# Minibinder design against the arsenical resistance operon repressor ArsD

Target, ArsD from Bacillota: MKKMVIFDPAMCCSTGVCGPSVDENLLRVSTVINKLKKKDIVVERHNLANDPKAFVENELINQIIDSEGTEALPITTVDGEVVKKKEYPTNDEFCSFLDIPKAYLDSSKEQSTKKCCCGKGNCC

Starting binder: SRLMAVKRLLKKVAKSLNKKERQLVKILIQQIERQAKKSERAGIRIIRRMIRNVDLPKKIKRRLLKIL

Co-folded model of the target and the binder:
Amino acid sequence: MKKMVIFDPAMCCSTGVCGPSVDENLLRVSTVINKLKKKDIVVERHNLANDPKAFVENELINQIIDSEGTEALPITTVDGEVVKKKEYPTNDEFCSFLDIPKAYLDSSKEQSTKKCCCGKGNCC
Amino acid sequence: SRLMAVKRLLKKVAKSLNKKERQLVKILIQQIERQAKKSERAGIRIIRRMIRNVDLPKKIKRRLLKIL
């Protein structure tokens, strides 16, 4: 099984909800990672603010940051090889990078909260 | 500003650090510059967290955190 590691930029808001604004890409990525976890596929994440050591101990990541700066983040690796920089993978890319069926991402039940339910979106 | 004071101390101490520690300092300086353009208060919170989690000598970390 392929091992995916995502190196996140330094941020105070890991879920994509930060004060009055929502980062849809962070929310989408968190949702995908949760769906994969339910299939026993763990995507490892390192946040630069919480775990800067990981960014220098990985020589490939360290080199990219040294040459391109932290604006190269987020960086996604699979089995130690960089597969994407500056942007998180799309849902299709998660599947293709991990060599898994797209159906793994279809079985989530989190898509039905559109009717103003407290604790499921930004209502309350 | 307090973020710029931290940046200046990081540049001063970098000369006495090993290769991995200097790379961590470089990353910290980049983040300080980015945060200073956005919000000093939110930036201080992020940089303080980074300093607490970074593998630098305790004496240096204590000096940096005192400024923040």
């Amino acid at each position: 099984m392929k091992k995916m590691v995502i190196f996140d930029p330094a941020m105070c808001c890991s879920t994509g909800v930060c004060g009055p604004s929502v980062d849809e890409n962070l929310l989408r990525v968190s949702t995908v990672i949760n769906k994969l976890k339910k299939k026993d596929i763990v995507v490892e994440r390192h946040n630069l603010a919480n775990d800067p050591k990981a960014f220098v101990e990985n020589e490939l990541i360290n080199q990219i940051i040294d040459s391109e700066g932290t604006e190269a983040l987020p960086i996604t690796t699979v089995d130690g090889e960089v597969v994407k920089k500056k942007e998180y993978p799309t849902n299709d890319e998660f599947c293709s990078f991990l060599d898994i069926p797209k159906a793994y991402l279809d079985s989530s039940k989190e898509q039905s909260t559109k009717k103003c339910c407290c604790g499921k979106g930004n209502c309350c | 500003s307090r973020l710029m004071a931290v940046k200046r101390l990081l540049k001063k101490v970098a000369k006495s650090l090993n290769k991995k520690e200097r790379q961590l300092v470089k990353i910290l300086i980049q983040q300080i510059e980015r945060q200073a353009k956005k919000s000093e208060r939110a930036g201080i919170r992020i940089i303080r967290r980074m300093i607490r989690n970074v593998d630098l000598p305790k004496k240096i970390k204590r000096r940096l955190l005192k400024i923040l």

All structures and binding effects here were computed rather than measured, and may be mistaken.

## Polar contacts on binder helices 2 and 3

The first candidate carried N53L in helix 3, where Asn53 hydrogen-bonded to the backbone of target Ala49 and lay against target Asn50 and Pro52. The predicted outcome was a loss of affinity relative to the starting binder, which remained the reference, the best design so far. The mutant could not be placed reliably on ArsD. Leucine has no side-chain group to bond with that backbone, which may explain the loss.

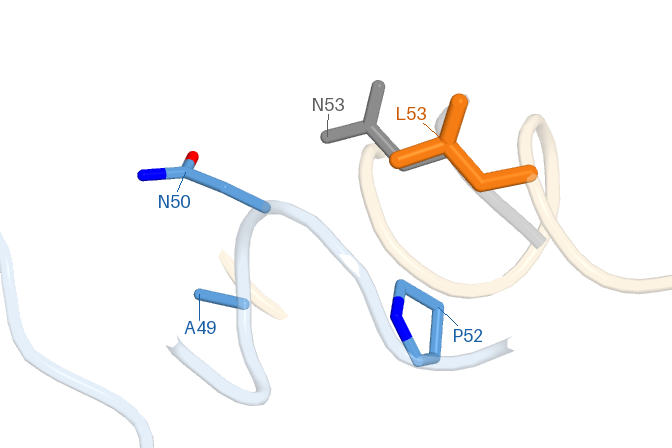
N53L beside target Ala49, Asn50 and Pro52, with the old side chain in gray, the new one in orange and target residues in blue. Throughout, dashed lines are the polar contacts of just the one model drawn; the text counts only contacts that most of the models share.

Q30T altered helix 2, where Gln30 rested on target Thr70 and bonded to its backbone. The mutation was expected to make the design bind worse. No dependable binding mode emerged; threonine may be too short to span the gap, and its branching suits helices poorly.

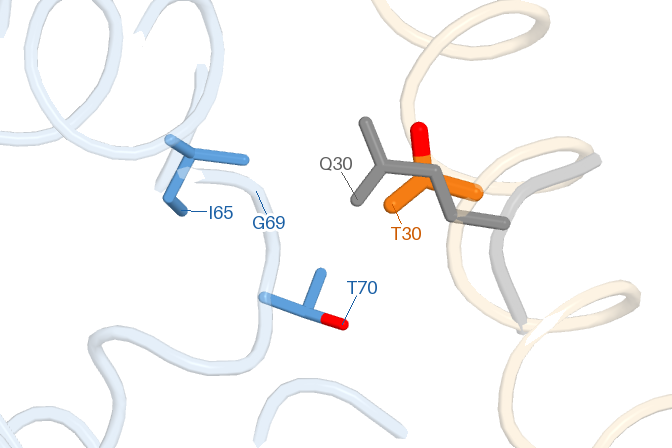
Q30T with target Ile65, Gly69 and Thr70.

The next candidate combined Q23L, Q30H, R34N and V54K. Besides the Gln30 contact, these involved Gln23, which touched target Val56 and bonded to Asn62; Arg34, which grazed target Thr70 and Glu71; and loop residue Val54, which sat on target Pro52. The prediction was greatly reduced binding. With the complex uncertain and the mutations made together, none could be singled out.

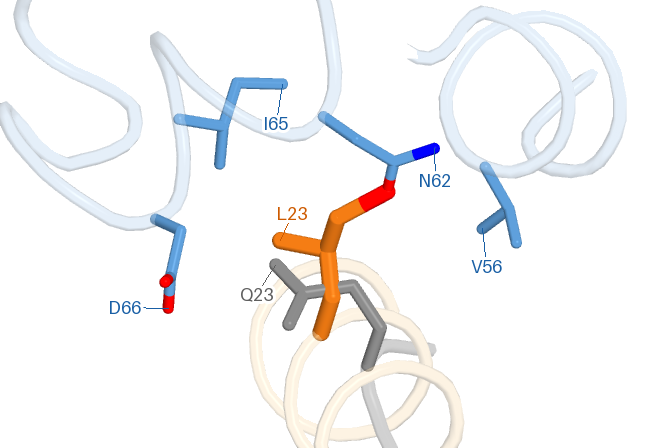
Q23L with target Val56, Asn62, Ile65 and Asp66.

R49Q replaced a helix 3 arginine that leaned on target Ala49 and hydrogen-bonded to Asn50. Its computed effect on binding was about neutral, and it was not kept. Glutamine made both contacts too, suggesting that the positive charge was dispensable.

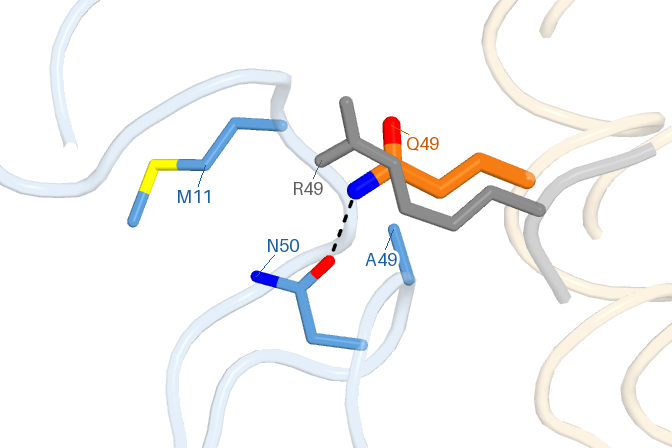
R49Q with target Met11, Ala49 and Asn50.

## The target's Pro52–Val56 patch and neighboring loops

L24F changed the helix 2 leucine lying on target Pro52 and Val56. The model suggested higher affinity than before, and this candidate became the reference. Phe24 retained both partners and also reached target Lys53, so its ring probably covered this largely nonpolar patch more fully. Elsewhere, binder Gln31 exchanged its contacts with target Leu48 and Thr70 for one with Ala10.

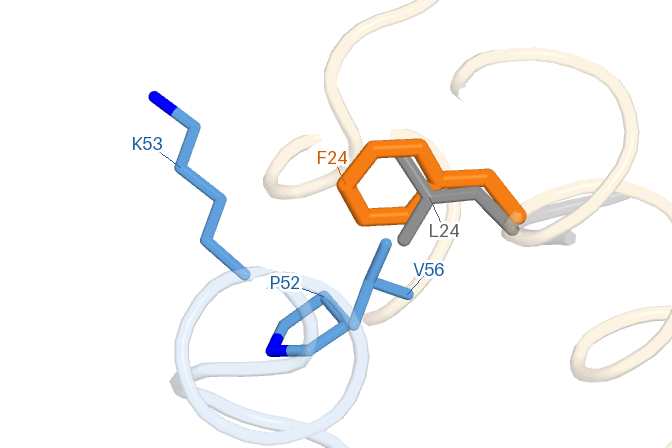
L24F with target Pro52, Lys53 and Val56.

F24W enlarged the ring facing target Pro52, Lys53 and Val56. Swapped into the reference, it was predicted to impair binding severely. Trp24 touched the same residues, but binder Lys20 lost its salt bridge and packing with target Glu57, and binder Gln23 left target Val56. Hydrogen bonds were gained to target Asn62, Asp66 and Thr70. The bulkier indole may have nudged helix 2 into a poorer fit despite them.

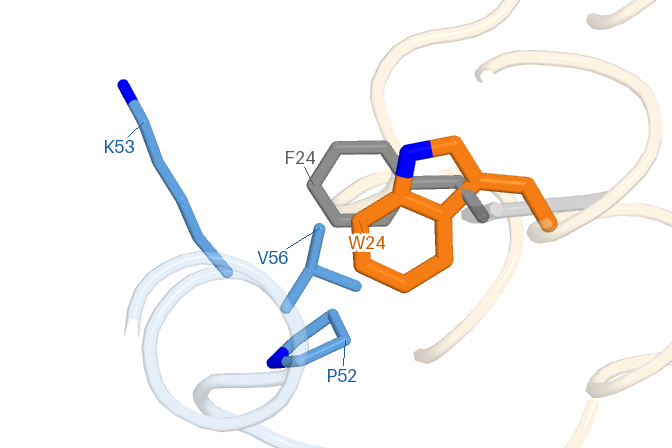
F24W with target Pro52, Lys53 and Val56.

R49Y replaced Arg49, which in this reference touched target Ala49 and bonded to Asn50 and the Cys12 backbone. The predicted outcome was a large loss of affinity. Tyr49 lay against target Ala49 and Asn50 without either hydrogen bond. Since glutamine had been tolerated, a rigid ring crowding these loops seemed a likelier cause than the missing charge.

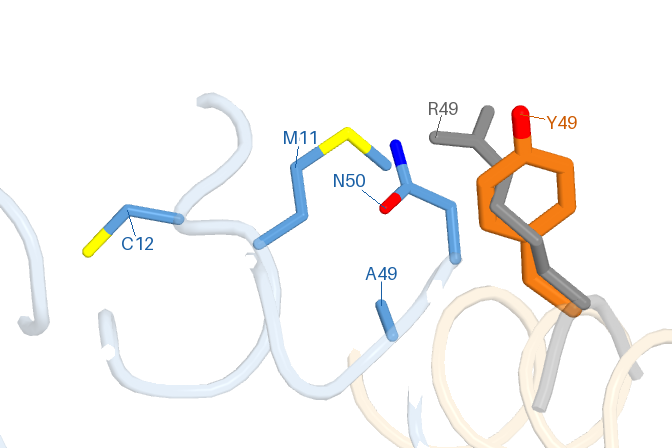
R49Y with target Met11, Cys12, Ala49 and Asn50.

Q35L changed a helix 2 glutamine that only brushed target Ala10. The resulting design was expected to bind worse. Leu35 found no lasting partner, binder Gln31 shifted from target Ala10 to Leu48 and Thr70, and binder Arg34 lost a bond to the target's Thr70 backbone. The cost was therefore probably indirect.

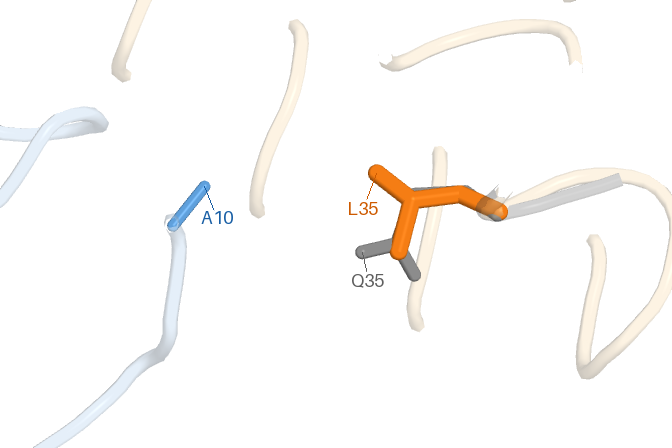
Q35L with target Ala10.

F24Y added a hydroxyl to the ring over target Pro52, Lys53 and Val56. The prediction was essentially unchanged binding, so Phe24 stayed. Tyrosine made the same contacts, consistent with a site that prefers a single aromatic ring to either leucine or tryptophan.

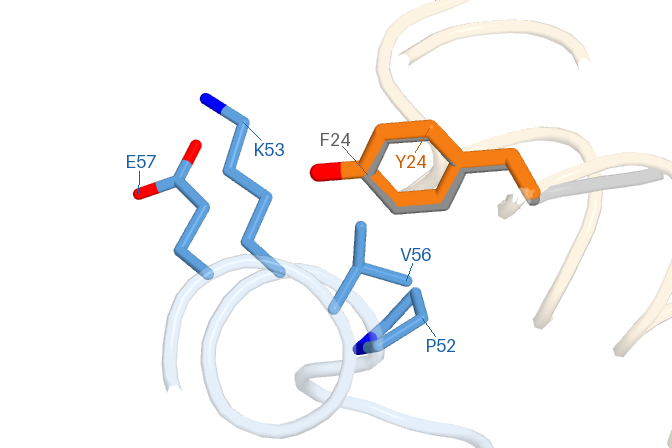
F24Y with target Pro52, Lys53, Val56 and Glu57.

N53D put an acid in place of Asn53, which now bonded to the backbone of target Ala49 and Asn50 and packed against Asn50 and Pro52. For binding to ArsD, it was computed to be strongly unfavorable. Asp53 kept only the Pro52 contact, and the salt bridge from binder Lys20 to target Glu57 also disappeared. Aspartate resembles asparagine in shape but cannot donate side-chain hydrogen bonds. Together with N53L, this pointed to a need for a donor here.

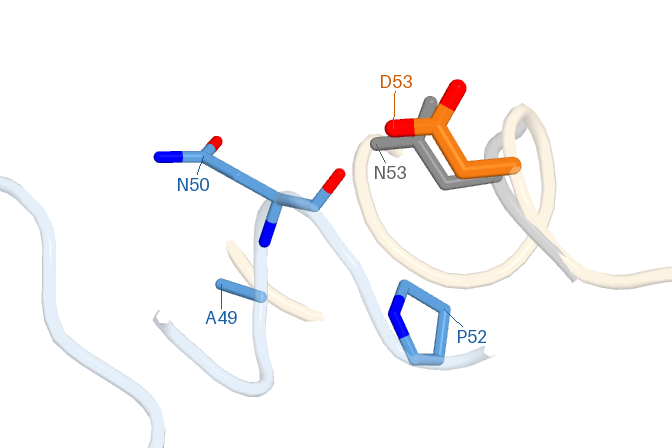
N53D with target Ala49, Asn50 and Pro52.

M50W replaced the helix 3 methionine nestled against target Leu48 and Ala49. The model suggested far lower affinity than before. It gave no trustworthy arrangement of the complex, perhaps because a space suited to flexible methionine could not hold an indole.

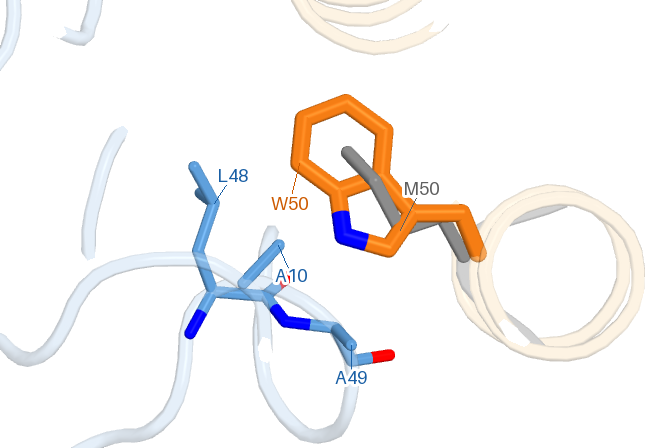
M50W with target Ala10, Leu48 and Ala49.

I46L altered a helix 3 residue in marginal contact with target Ala10, Met11 and Ala49. Introduced into the reference, it did not appreciably alter predicted binding and was dropped. Leu46 packed more closely against target Ala10 and Met11, and binder Arg34 traded its bond to target Thr70 for a salt bridge with Glu71. Binder Lys20 lost its packing against target Glu57, so gains and losses may have cancelled.

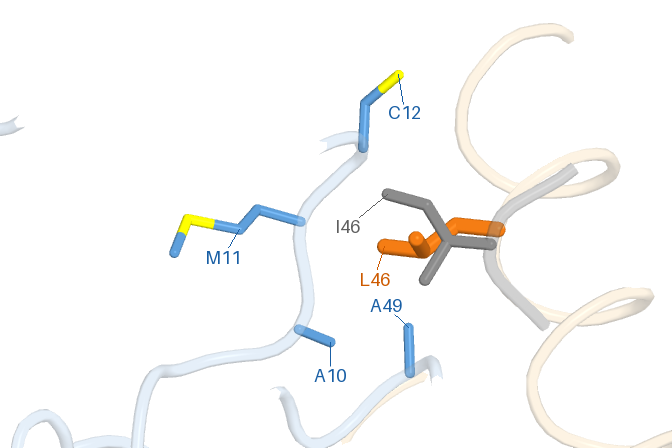
I46L with target Ala10, Met11, Cys12 and Ala49.

## Binder helix 2 along target Glu57 to Thr70

K20R exchanged the lysine that lay against target Glu57 and formed a salt bridge with it. The predicted outcome was a gain of affinity, making this the new reference. Arg20 kept the salt bridge without the packing. Its guanidinium group may pair better with the carboxylate, though the contacts alone did not explain the gain.

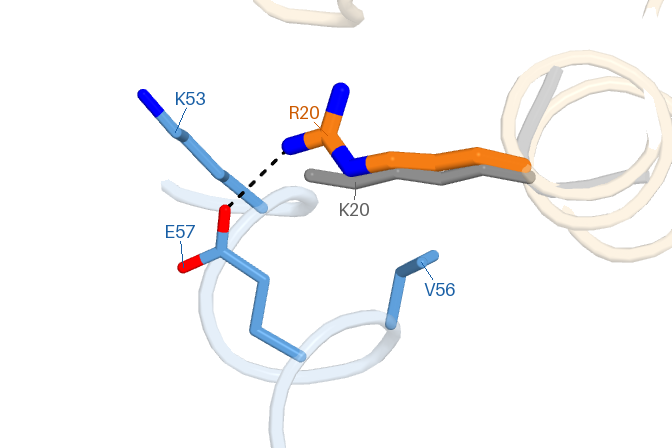
K20R with target Lys53, Val56 and Glu57.

I27L, Q30M, R34K and A42R came together. Ile27 had rested on target Leu48, while Gln30 touched target Gly69 and bonded to the backbone of Ile65 and Thr70. Arg34 skimmed target Thr70 and Glu71, and Ala42 in helix 3 had no stable partner. The set was expected to make the design bind better, and all four mutations entered the reference. Met30 lay across target Ile65, Asp66 and Thr70. The others made only light contact: Leu27 around target Leu48 and Phe55, Lys34 with target Thr70, and Arg42 with target Cys18. Methionine's packing may have outweighed the lost hydrogen bonds, but no candidate isolated it.

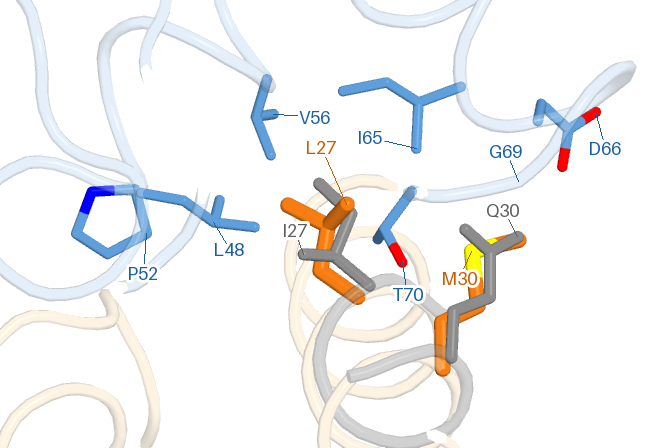
Q30M and I27L with target Leu48, Pro52, Val56, Ile65, Asp66, Gly69 and Thr70.

## Positions across the three binder helices

A14F changed a helix 1 alanine with no persistent target contact. It had no clear computed effect on binding and was not adopted. Phe14 was also out of reach of ArsD, which likely left the ring nothing to contribute.

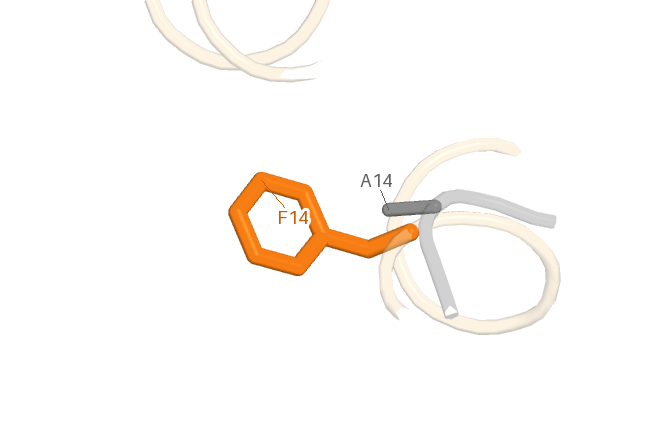
A14F, with no target residue near enough to be drawn.

Q35E placed a charge at Gln35, which by then had no regular partner on ArsD. The model suggested that affinity stayed about where it was, and the reference was unchanged. Glu35 did not engage the target either. Given the earlier leucine result, this position may prefer a polar side chain.

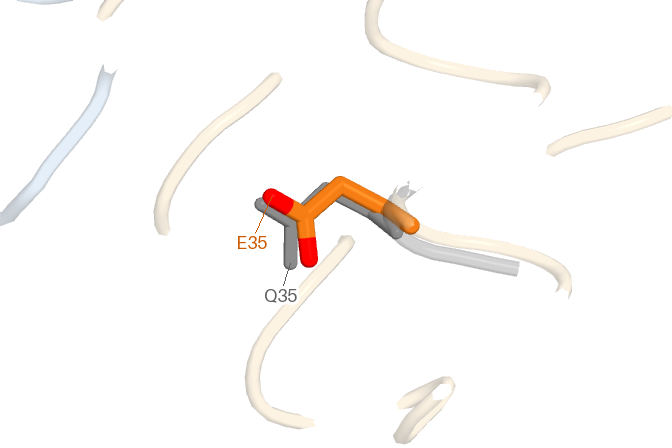
Q35E, with no target residue close enough to show.

R49T shortened Arg49, whose only steady contact in this reference was target Ala49. Swapped in, it left predicted binding much the same and was not retained. Thr49 preserved that contact. As glutamine and threonine were both tolerated, tyrosine's penalty more plausibly came from its ring.

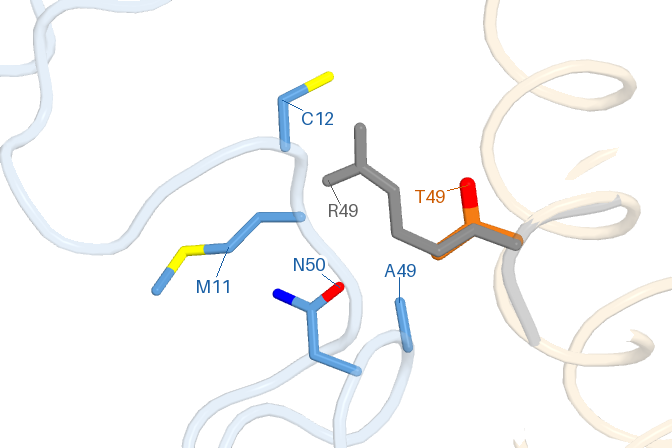
R49T with target Met11, Cys12, Ala49 and Asn50.

R20K, Q23E, L27P and K34H all fell in helix 2. Arg20 had paired with target Glu57, Gln23 had rested on target Val56, Leu27 had loosely faced target Leu48, Pro52, Phe55, Val56 and Ile65, and Lys34 had grazed target Thr70. The prediction was sharply reduced binding. Lys20 made no salt bridge and Pro27 only brushed target Val56, while Glu23 and His34 kept their predecessors' contacts. Proline may have distorted the helix, although its effect could not be separated from the rest.

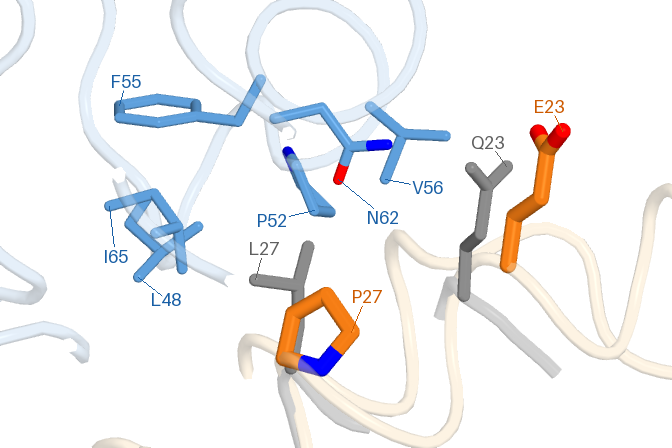
L27P and Q23E with target Leu48, Pro52, Phe55, Val56, Asn62 and Ile65.

## The whole interface

The best design carried K20R, L24F, I27L, Q30M, R34K and A42R. It was predicted to bind far better than the starting binder, with a confidently modelled interface.

Final binder: SRLMAVKRLLKKVAKSLNKRERQFVKLLIMQIEKQAKKSERRGIRIIRRMIRNVDLPKKIKRRLLKIL

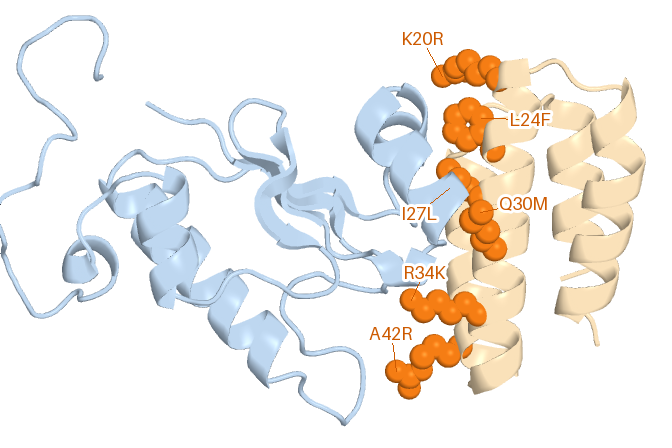
The final complex, with ArsD in pale blue, the binder in pale orange and side chains that differ from the start as orange spheres.

The predictions favored an interface carried by binder helices 2 and 3. On helix 2, they preferred phenylalanine or tyrosine at position 24 over target Pro52, Lys53 and Val56, and arginine at 20 opposite target Glu57. Met30 against target Ile65, Asp66 and Thr70 was supported only as part of a group of mutations. Binder Lys26 paired with target Asp66, and binder Gln23, Gln31, Val54 and Asp55 added packing, but none of these was varied alone.

On helix 3, the predictions favored asparagine at 53 as a donor to the backbone of target Ala49 and Asn50, and methionine at 50 against target Leu48 and Ala49. Position 49 accepted arginine, glutamine or threonine. The binder changes to avoid, by the same predictions, were tryptophan at 24 or 50, tyrosine at 49, leucine or aspartate at 53, threonine at 30, leucine at 35 and, probably, proline within helix 2.